Antibody Fv variants against a Bacillota Holliday junction resolvase

The target is a Holliday junction resolvase from Bacillota: MTVKNKKTPQQIGKASKRKGARFELEIAHYLQAHGYPSAHRTAQHCGKTGDACDVEGIEGLHVECKHVEKLNLYGAYHQAVRDSSANGNGNIPVVIHKRNREETLVTLSLDNFIQIYSASKSGGQKGDL

The starting antibody Fv, numbered sequentially along each chain, is: VH: EVQLVQSGAEVKKPGESLKISCKGSGYFSSLDIMGWVRQMPGKGLEWMGDILIYYSSPYYSEKFKVQVTISADKSISTAYLQWSSLKASDTAMYYCARMPGSGIGLFEYWGQGTLVTVSS VL: DIVMTQTPLSLSVTPGQPASISCRSSQSLVRSDGYTKLHWYLQKPGQSPQLLIYEASKRYEGVPDRFSGSGSGTDFTLKISRVEAEDVGVYYCMQQYQMPPTFGQGTKVEIK

This is the structural model for those sequences.
Amino acid sequence: MTVKNKKTPQQIGKASKRKGARFELEIAHYLQAHGYPSAHRTAQHCGKTGDACDVEGIEGLHVECKHVEKLNLYGAYHQAVRDSSANGNGNIPVVIHKRNREETLVTLSLDNFIQIYSASKSGGQKGDL
Amino acid sequence: EVQLVQSGAEVKKPGESLKISCKGSGYFSSLDIMGWVRQMPGKGLEWMGDILIYYSSPYYSEKFKVQVTISADKSISTAYLQWSSLKASDTAMYYCARMPGSGIGLFEYWGQGTLVTVSS
Amino acid sequence: DIVMTQTPLSLSVTPGQPASISCRSSQSLVRSDGYTKLHWYLQKPGQSPQLLIYEASKRYEGVPDRFSGSGSGTDFTLKISRVEAEDVGVYYCMQQYQMPPTFGQGTKVEIK
């Protein structure tokens, strides 16, 4: 059987890994440029899912990166929660994600978002109350 | 004290359904994971899958994902392992284990086990 | 899946003597952040597994200091400096480096 009309599952899997790895590197470089000079891509090999985050060097966050056109958002978030728990450091699980030609977004729980926002506000963001 | 209490031993026939339970004491956070581990007679330990109790979000070993269903009820801190049609090869001891959200990132607490015997 | 291979599978020890159990993984278990996701459990006769050593060398709370773990990469060792009667059971190594987590076959430790 020759590959005439579509890629094999193995070929599709390899292309997806390269796309994901490139996105992880982009996020690492973005964070380096924004005050996290030790941010870097995690050099971990996983079967389907590893428990290490995708980008290290940003304290307090467990970062998972997804560059896909159809994201299962809650599935990705639950994966980030599971992997954060397995690391045992209490880091806030976040999913940094995008589609082609779209803005990069971050997804986290509402509870964690409010905790971060409240801490930023008490740090004097609006004129130091 | 953290305790995991599993439902009692079961004796079943092939083709019957079964749902076993694991009830945890204390608070379960959104980071808490309950795992299920199989031990066949005279054999070692096999991870079957786990669940984020808070989200009812299961994750399965490829080997087990079509054979069992993992579910939870966070209101009573309970996880479940379920078969729709038991086989004789499902005869085993089944353990639940808890990975606490504020722990060291692995299964620290284990239930007493539920022996499931499936025979004609 | 990462295959975990334990040797020996059975060990008979005179009380007070040392015991050593080896665990080999089919690939390195050392993450880029330096954590080694290799753990040791003991299952005493008729009991559930209990955690002994985590991250290759760290003793879990309440575990006596006669238990020690060492190793890196693919080769790991659990040592009991002086075996006591309550140490009888089956010892399992487990990797948590990649999904699915996998256990070694177990090493049964008995008293002569």

All structures and binding outcomes described here are computational predictions, not measurements.

The first candidate changes heavy isoleucine 33 to glutamate and light serine 32 to phenylalanine, a combination predicted to be harmful. In the starting design, heavy Ile33 rests against target Arg82 and Ser85, while light Ser32 grazes target Thr42, Ala43 and Glu56. The variant cannot be placed reliably on the target, so its contacts are unknown and neither substitution can be singled out. The starting design is kept.

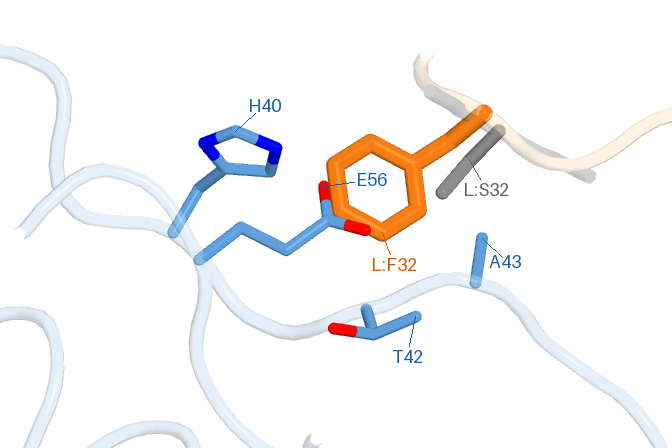
Light serine 32 to phenylalanine is overlaid on the earlier pose near target Thr42, Ala43 and Glu56, with the old side chain gray, the new one orange and target residues blue. These views use one predicted model apiece and draw its polar contacts as dashes; the text counts only contacts that most of the models share.

Changing heavy methionine 99 to leucine together with light tyrosine 35 to lysine is predicted to be helpful. Heavy Met99, in CDR-H3, lies against target Ala86, whereas the branched leucine meets target Ser85. Light Tyr35, in CDR-L1, has no stable contact, and the lysine just reaches target Asn87. Elsewhere, heavy Tyr55 gains a hydrogen bond to target Tyr77, and heavy Leu31 loses its packing against target Ser85. A better fit along the target helix may contribute, although the substitutions are not tested separately. Both are carried forward.

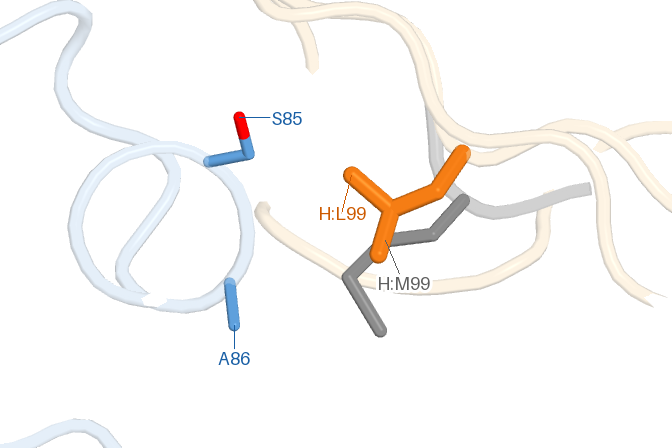
Heavy methionine 99 to leucine is shown with target Ser85 and Ala86.

Heavy leucine 52 to histidine, paired with heavy leucine 99 to tyrosine, is predicted to be very harmful. Heavy Leu52, in CDR-H2, covers target His78, Val81 and Arg82, and heavy Leu99 meets target Ser85. The variant has no dependable modelled placement. More polar, rigid rings may fit this helix poorly, but that is an inference from the old contacts alone. Both leucines stay.

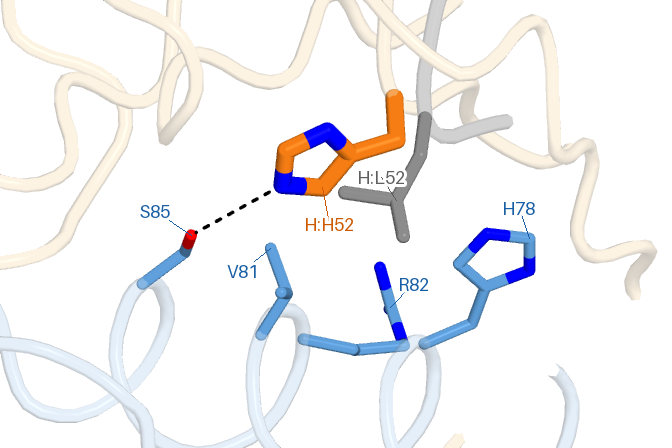
Heavy leucine 52 to histidine is shown with target His78, Val81, Arg82 and Ser85.

In CDR-L3, light glutamine 96 to arginine with light tyrosine 97 to leucine is predicted to be harmless, about matching the best design so far. Either residue at light position 96 skims target Asp51 and Ala86. The faint contacts of light position 97 shift from target Cys46, Lys48, Thr49 and Gly50 to Gly50 and Asp51. Light Asp33 no longer sits near the similarly charged target Glu56, but light Lys37 loses its hydrogen bond to the target Ala86 backbone. These effects may cancel, and the pair is not adopted.

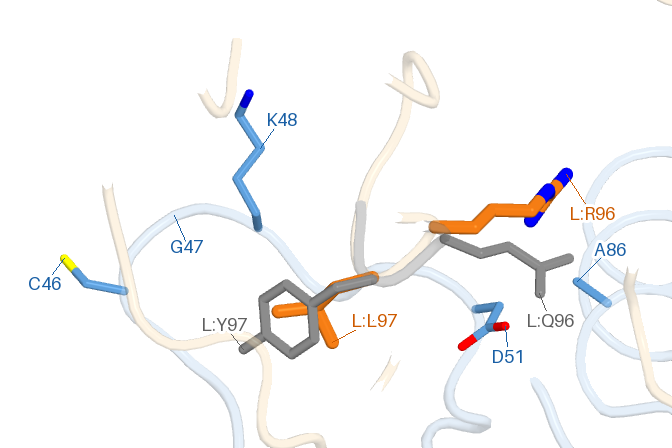
Light glutamine 96 to arginine and light tyrosine 97 to leucine appear with target Cys46, Lys48, Asp51 and Ala86.

The substitution of heavy leucine 31 to arginine, in CDR-H1, is predicted to be helpful. The backbone hydrogen bond to target Ser85 persists, and the arginine also hydrogen bonds to target Ser84 and lies against both serines. A long side chain with a polar tip probably suits these hydroxyl-bearing residues better than leucine does. Heavy Leu99 gains contact with target Ala86, and light Ser32 gains a hydrogen bond to target Glu56. In exchange, heavy Tyr55 releases target Tyr77, and light Lys37 loses its bond to the target Ala86 backbone. This candidate becomes the best design so far.

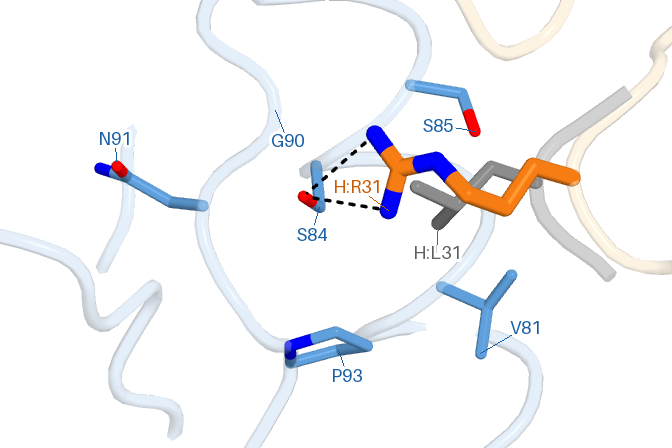
Heavy leucine 31 to arginine is shown with target Ser84, Ser85 and Asn91.

The next candidate combines heavy serine 30 to leucine with heavy glycine 101 to leucine and is predicted to be very harmful. Heavy position 30 still only brushes target Val81, and heavy position 101 trades a marginal contact with target Ser85 for one with Gly88. Meanwhile, heavy Arg31 loses its packing against target Ser84 and Ser85. The added bulk may disturb the loops without supplying useful contact. Neither substitution is retained.

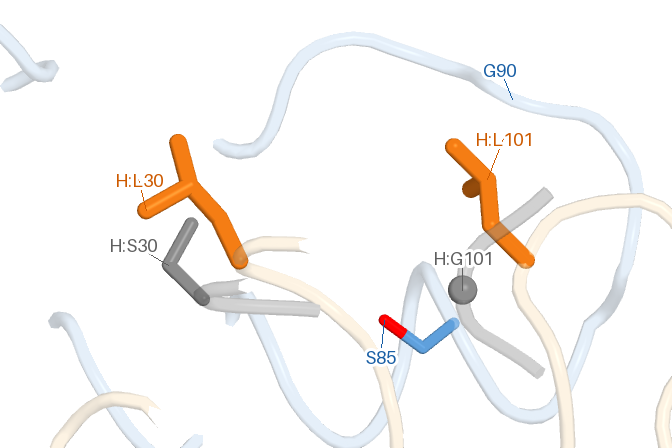
Heavy serine 30 to leucine and heavy glycine 101 to leucine appear with target Ser85 and Gly90.

On its own, heavy glycine 103 to tyrosine is predicted to be harmful. This CDR-H3 position scarcely reaches target Gly88 before or after, and heavy Ser57 gains a backbone hydrogen bond to target Arg82. The contacts do not explain the decline, and the glycine is kept.

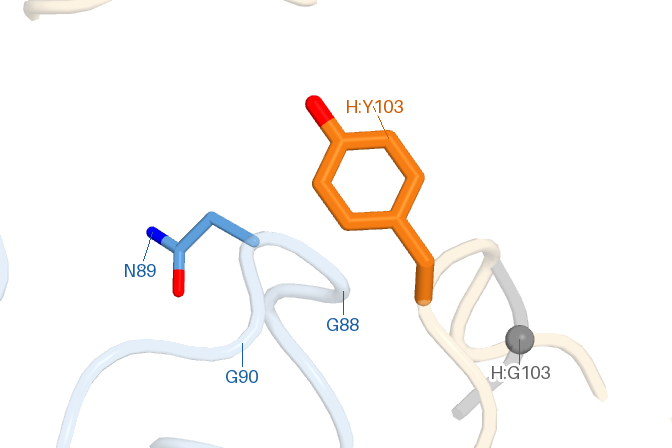
Heavy glycine 103 to tyrosine is shown with target Gly88, Asn89 and Gly90.

Combining light glutamine 96 to arginine with light methionine 99 to serine is predicted to be helpful. Light Met99 lies against target Thr49 and Gly50, whereas the serine hydrogen bonds to target Asp51 and Arg82 and adds a backbone bond to Asp51. Light position 96 gives up the hydrogen bond its glutamine now makes to the target Ala86 backbone and brings a positive charge near target Arg82. Heavy Arg31 also loses packing against target Ser85. The new polar contacts may outweigh these costs, though the serine is not tested alone. Both substitutions enter the best design so far.

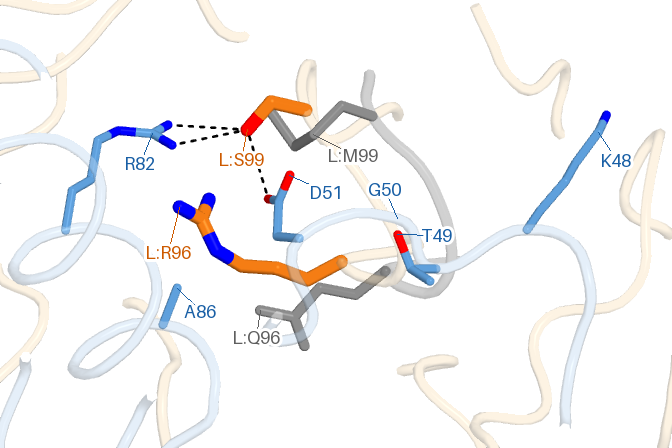
Light glutamine 96 to arginine and light methionine 99 to serine appear with target Thr49, Gly50, Asp51, Arg82 and Ala86.

Heavy tyrosine 59 to leucine, in CDR-H2, is predicted to be harmless but brings no gain. Both side chains rest against target Arg82, suggesting that this contact does not need a ring. Light Ser99 loses its side-chain hydrogen bonds to target Asp51 and Arg82. Possibly in compensation, light Arg96 is no longer close to target Arg82, and heavy Ser57 gains a backbone bond to that residue. The tyrosine remains.

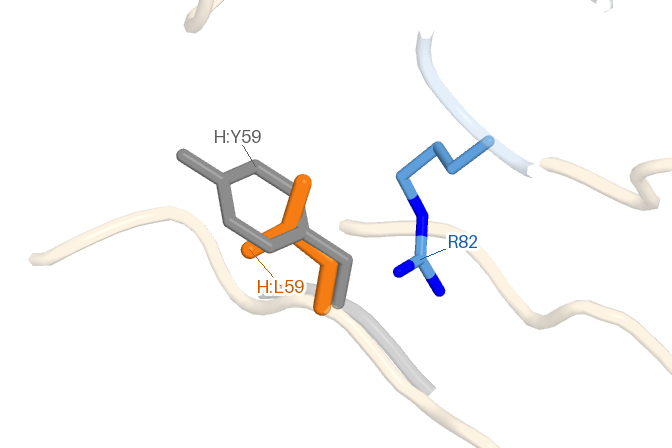
Heavy tyrosine 59 to leucine is shown with target Arg82.

Changing heavy glycine 103 to serine is predicted to be neutral. Like the glycine, the serine only grazes target Gly88, and no other contact changes. The position appears to tolerate a small side chain better than tyrosine, but the substitution is not carried forward.

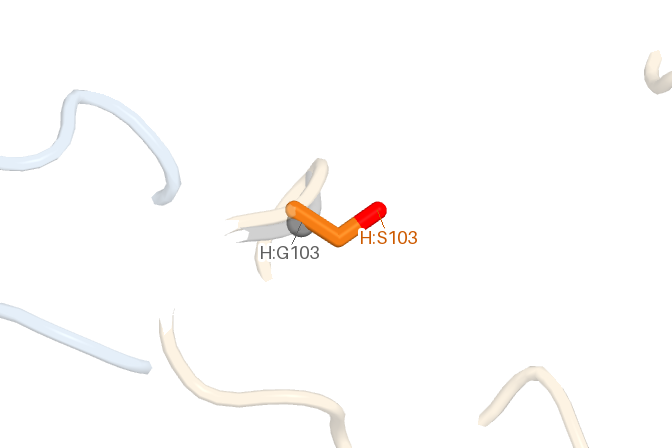
Heavy glycine 103 to serine is shown with no target residue near enough to draw.

Heavy tyrosine 55 to threonine, in CDR-H2, is predicted to be harmful. The tyrosine spans target His78 and Val81, while the shorter threonine reaches only His78. Heavy Arg31 also loses packing against target Ser84, and light Ser99 loses its hydrogen bond to target Arg82. The cost may reflect these combined losses more than the missing ring itself. The best design so far is unchanged.

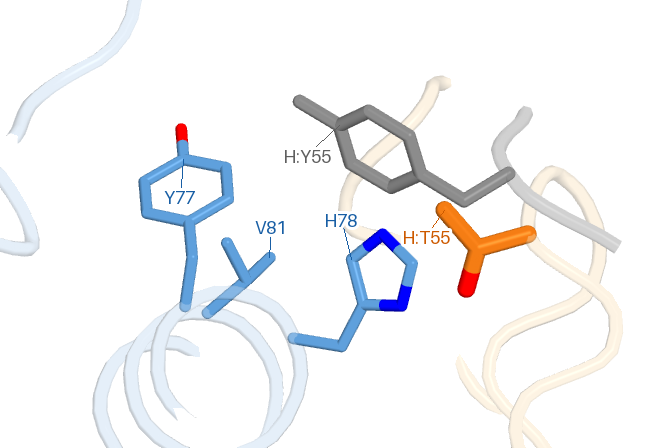
Heavy tyrosine 55 to threonine is shown with target Tyr77, His78 and Val81.

In CDR-H1, heavy isoleucine 33 to tyrosine is predicted to be very harmful. The isoleucine sits against target Arg82, and the tyrosine touches both Arg82 and Ser85, so lost contact does not account for the result. The ring may be too large for the space beside the helix. The isoleucine stays.

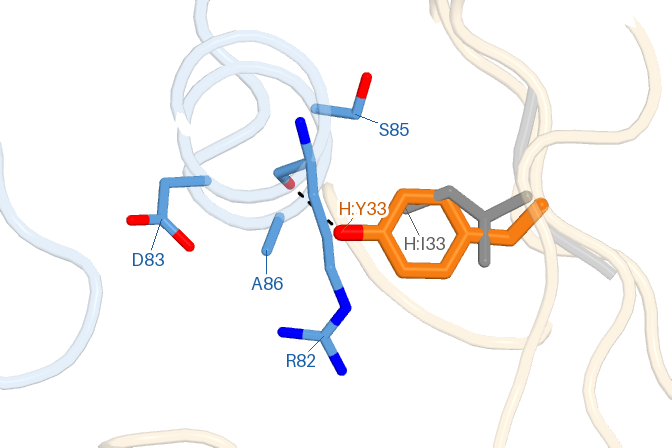
Heavy isoleucine 33 to tyrosine is shown with target Arg82, Asp83, Ser85 and Ala86.

Together, heavy tyrosine 55 to alanine and light tyrosine 97 to phenylalanine are predicted to be harmless. Heavy Ala55 keeps contact with target His78 and loses Val81, as threonine does, but without the losses elsewhere. Light Phe97 lacks the tyrosine's hydrogen bond to the target Lys48 backbone, yet retains the backbone bond with target Asp51 and extends its packing from target Gly50 to Lys48 and Thr49. Either alanine is tolerated or the phenylalanine offsets its cost. Neither is adopted.

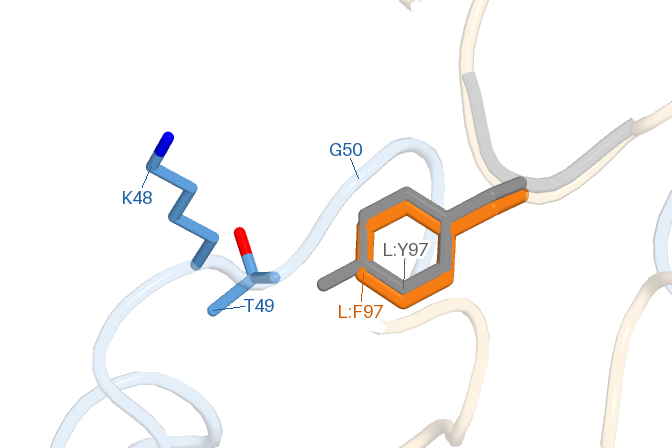
Light tyrosine 97 to phenylalanine is shown with target Lys48, Thr49 and Gly50.

A candidate carrying heavy leucine 99 to arginine and light serine 32 to arginine is predicted to be very harmful. Heavy position 99 exchanges packing against target Ser85 for contact with Ala86 and a hydrogen bond to the target Arg82 backbone. Light position 32 switches its hydrogen bond from target Glu56 to His40. Target Arg82 gains a backbone bond with heavy Ser57, but loses its bond to light Ser99 and its proximity to light Arg96. Extra bulk and positive charge near target Arg82 are a plausible cause, although either substitution could be responsible. Both are discarded.

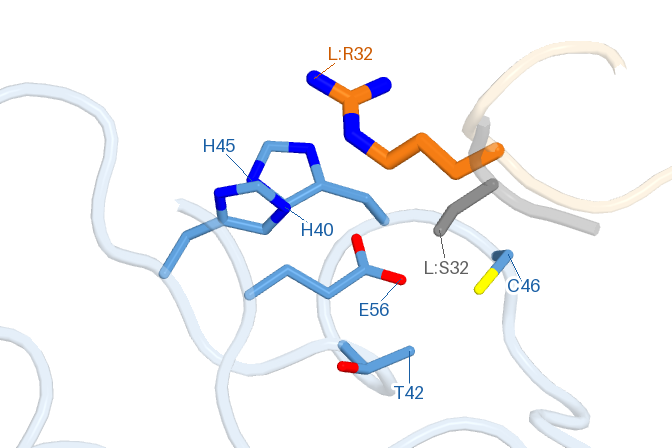
Light serine 32 to arginine is shown with target His40, Thr42 and Glu56.

Pairing heavy tyrosine 55 to lysine with light arginine 31 to asparagine is predicted to be very harmful. Heavy Lys55 preserves the packing against target His78 and Val81. Light Arg31, in CDR-L1, lies against target Ala52 and hydrogen bonds to target Asn87, whereas the shorter asparagine holds no stable contact. This points toward the light substitution without isolating it, and neither is kept.

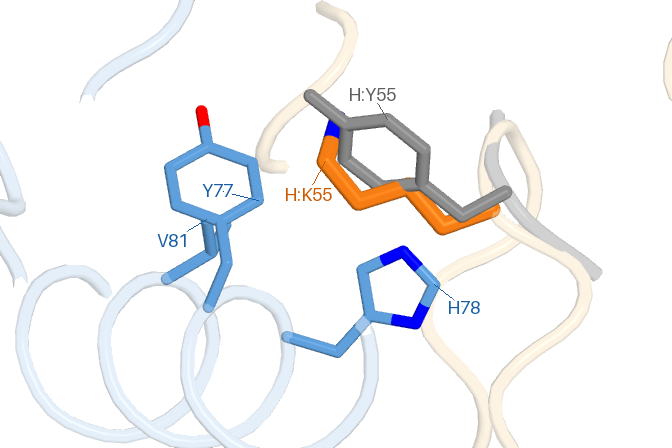
Heavy tyrosine 55 to lysine is shown with target Tyr77, His78 and Val81.

The best design overall carries heavy Arg31 and Leu99 with light Lys35, Arg96 and Ser99. It is predicted to be far better than the start, and its interface is modelled with confidence. Its sequence is: VH: EVQLVQSGAEVKKPGESLKISCKGSGYFSSRDIMGWVRQMPGKGLEWMGDILIYYSSPYYSEKFKVQVTISADKSISTAYLQWSSLKASDTAMYYCARLPGSGIGLFEYWGQGTLVTVSS VL: DIVMTQTPLSLSVTPGQPASISCRSSQSLVRSDGKTKLHWYLQKPGQSPQLLIYEASKRYEGVPDRFSGSGSGTDFTLKISRVEAEDVGVYYCMQRYQSPPTFGQGTKVEIK

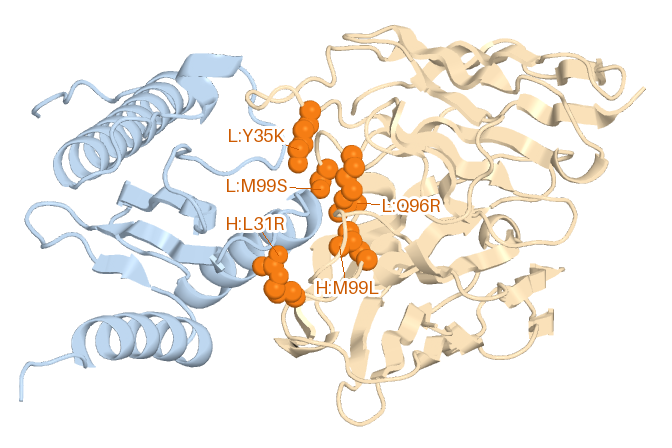
The final complex shows the target in pale blue and the binder in pale orange, with side chains that differ from the start as orange spheres.

The predictions favor a binder that covers the target helix from His78 to Ser85 and makes polar contacts with the target loop from Lys48 to Ala52. Target Arg82 is central, forming a salt bridge with heavy Asp50 and lying against heavy Ile33, Leu52 and Tyr59, the last of which can be leucine. Medium-sized aliphatic side chains are favored at heavy positions 33, 52 and 99, and arginine at heavy position 31, where it reaches target Ser84. Heavy Tyr55 and Ser57 cover target His78. On the light chain, the favored arrangement has a long Arg31 reaching target Asn87, a small polar Ser32 and Ser99 bonding to target Glu56 and Asp51 respectively, and an aromatic residue at position 97 against target Gly50, although all light-chain evidence comes from paired substitutions.

The predictions disfavor tyrosine at heavy positions 33 and 103 and threonine at heavy position 55. Paired substitutions also argue, less specifically, against added bulk at heavy positions 30, 99 and 101 or light position 32, glutamate at heavy position 33, histidine at heavy position 52, and shortening light Arg31.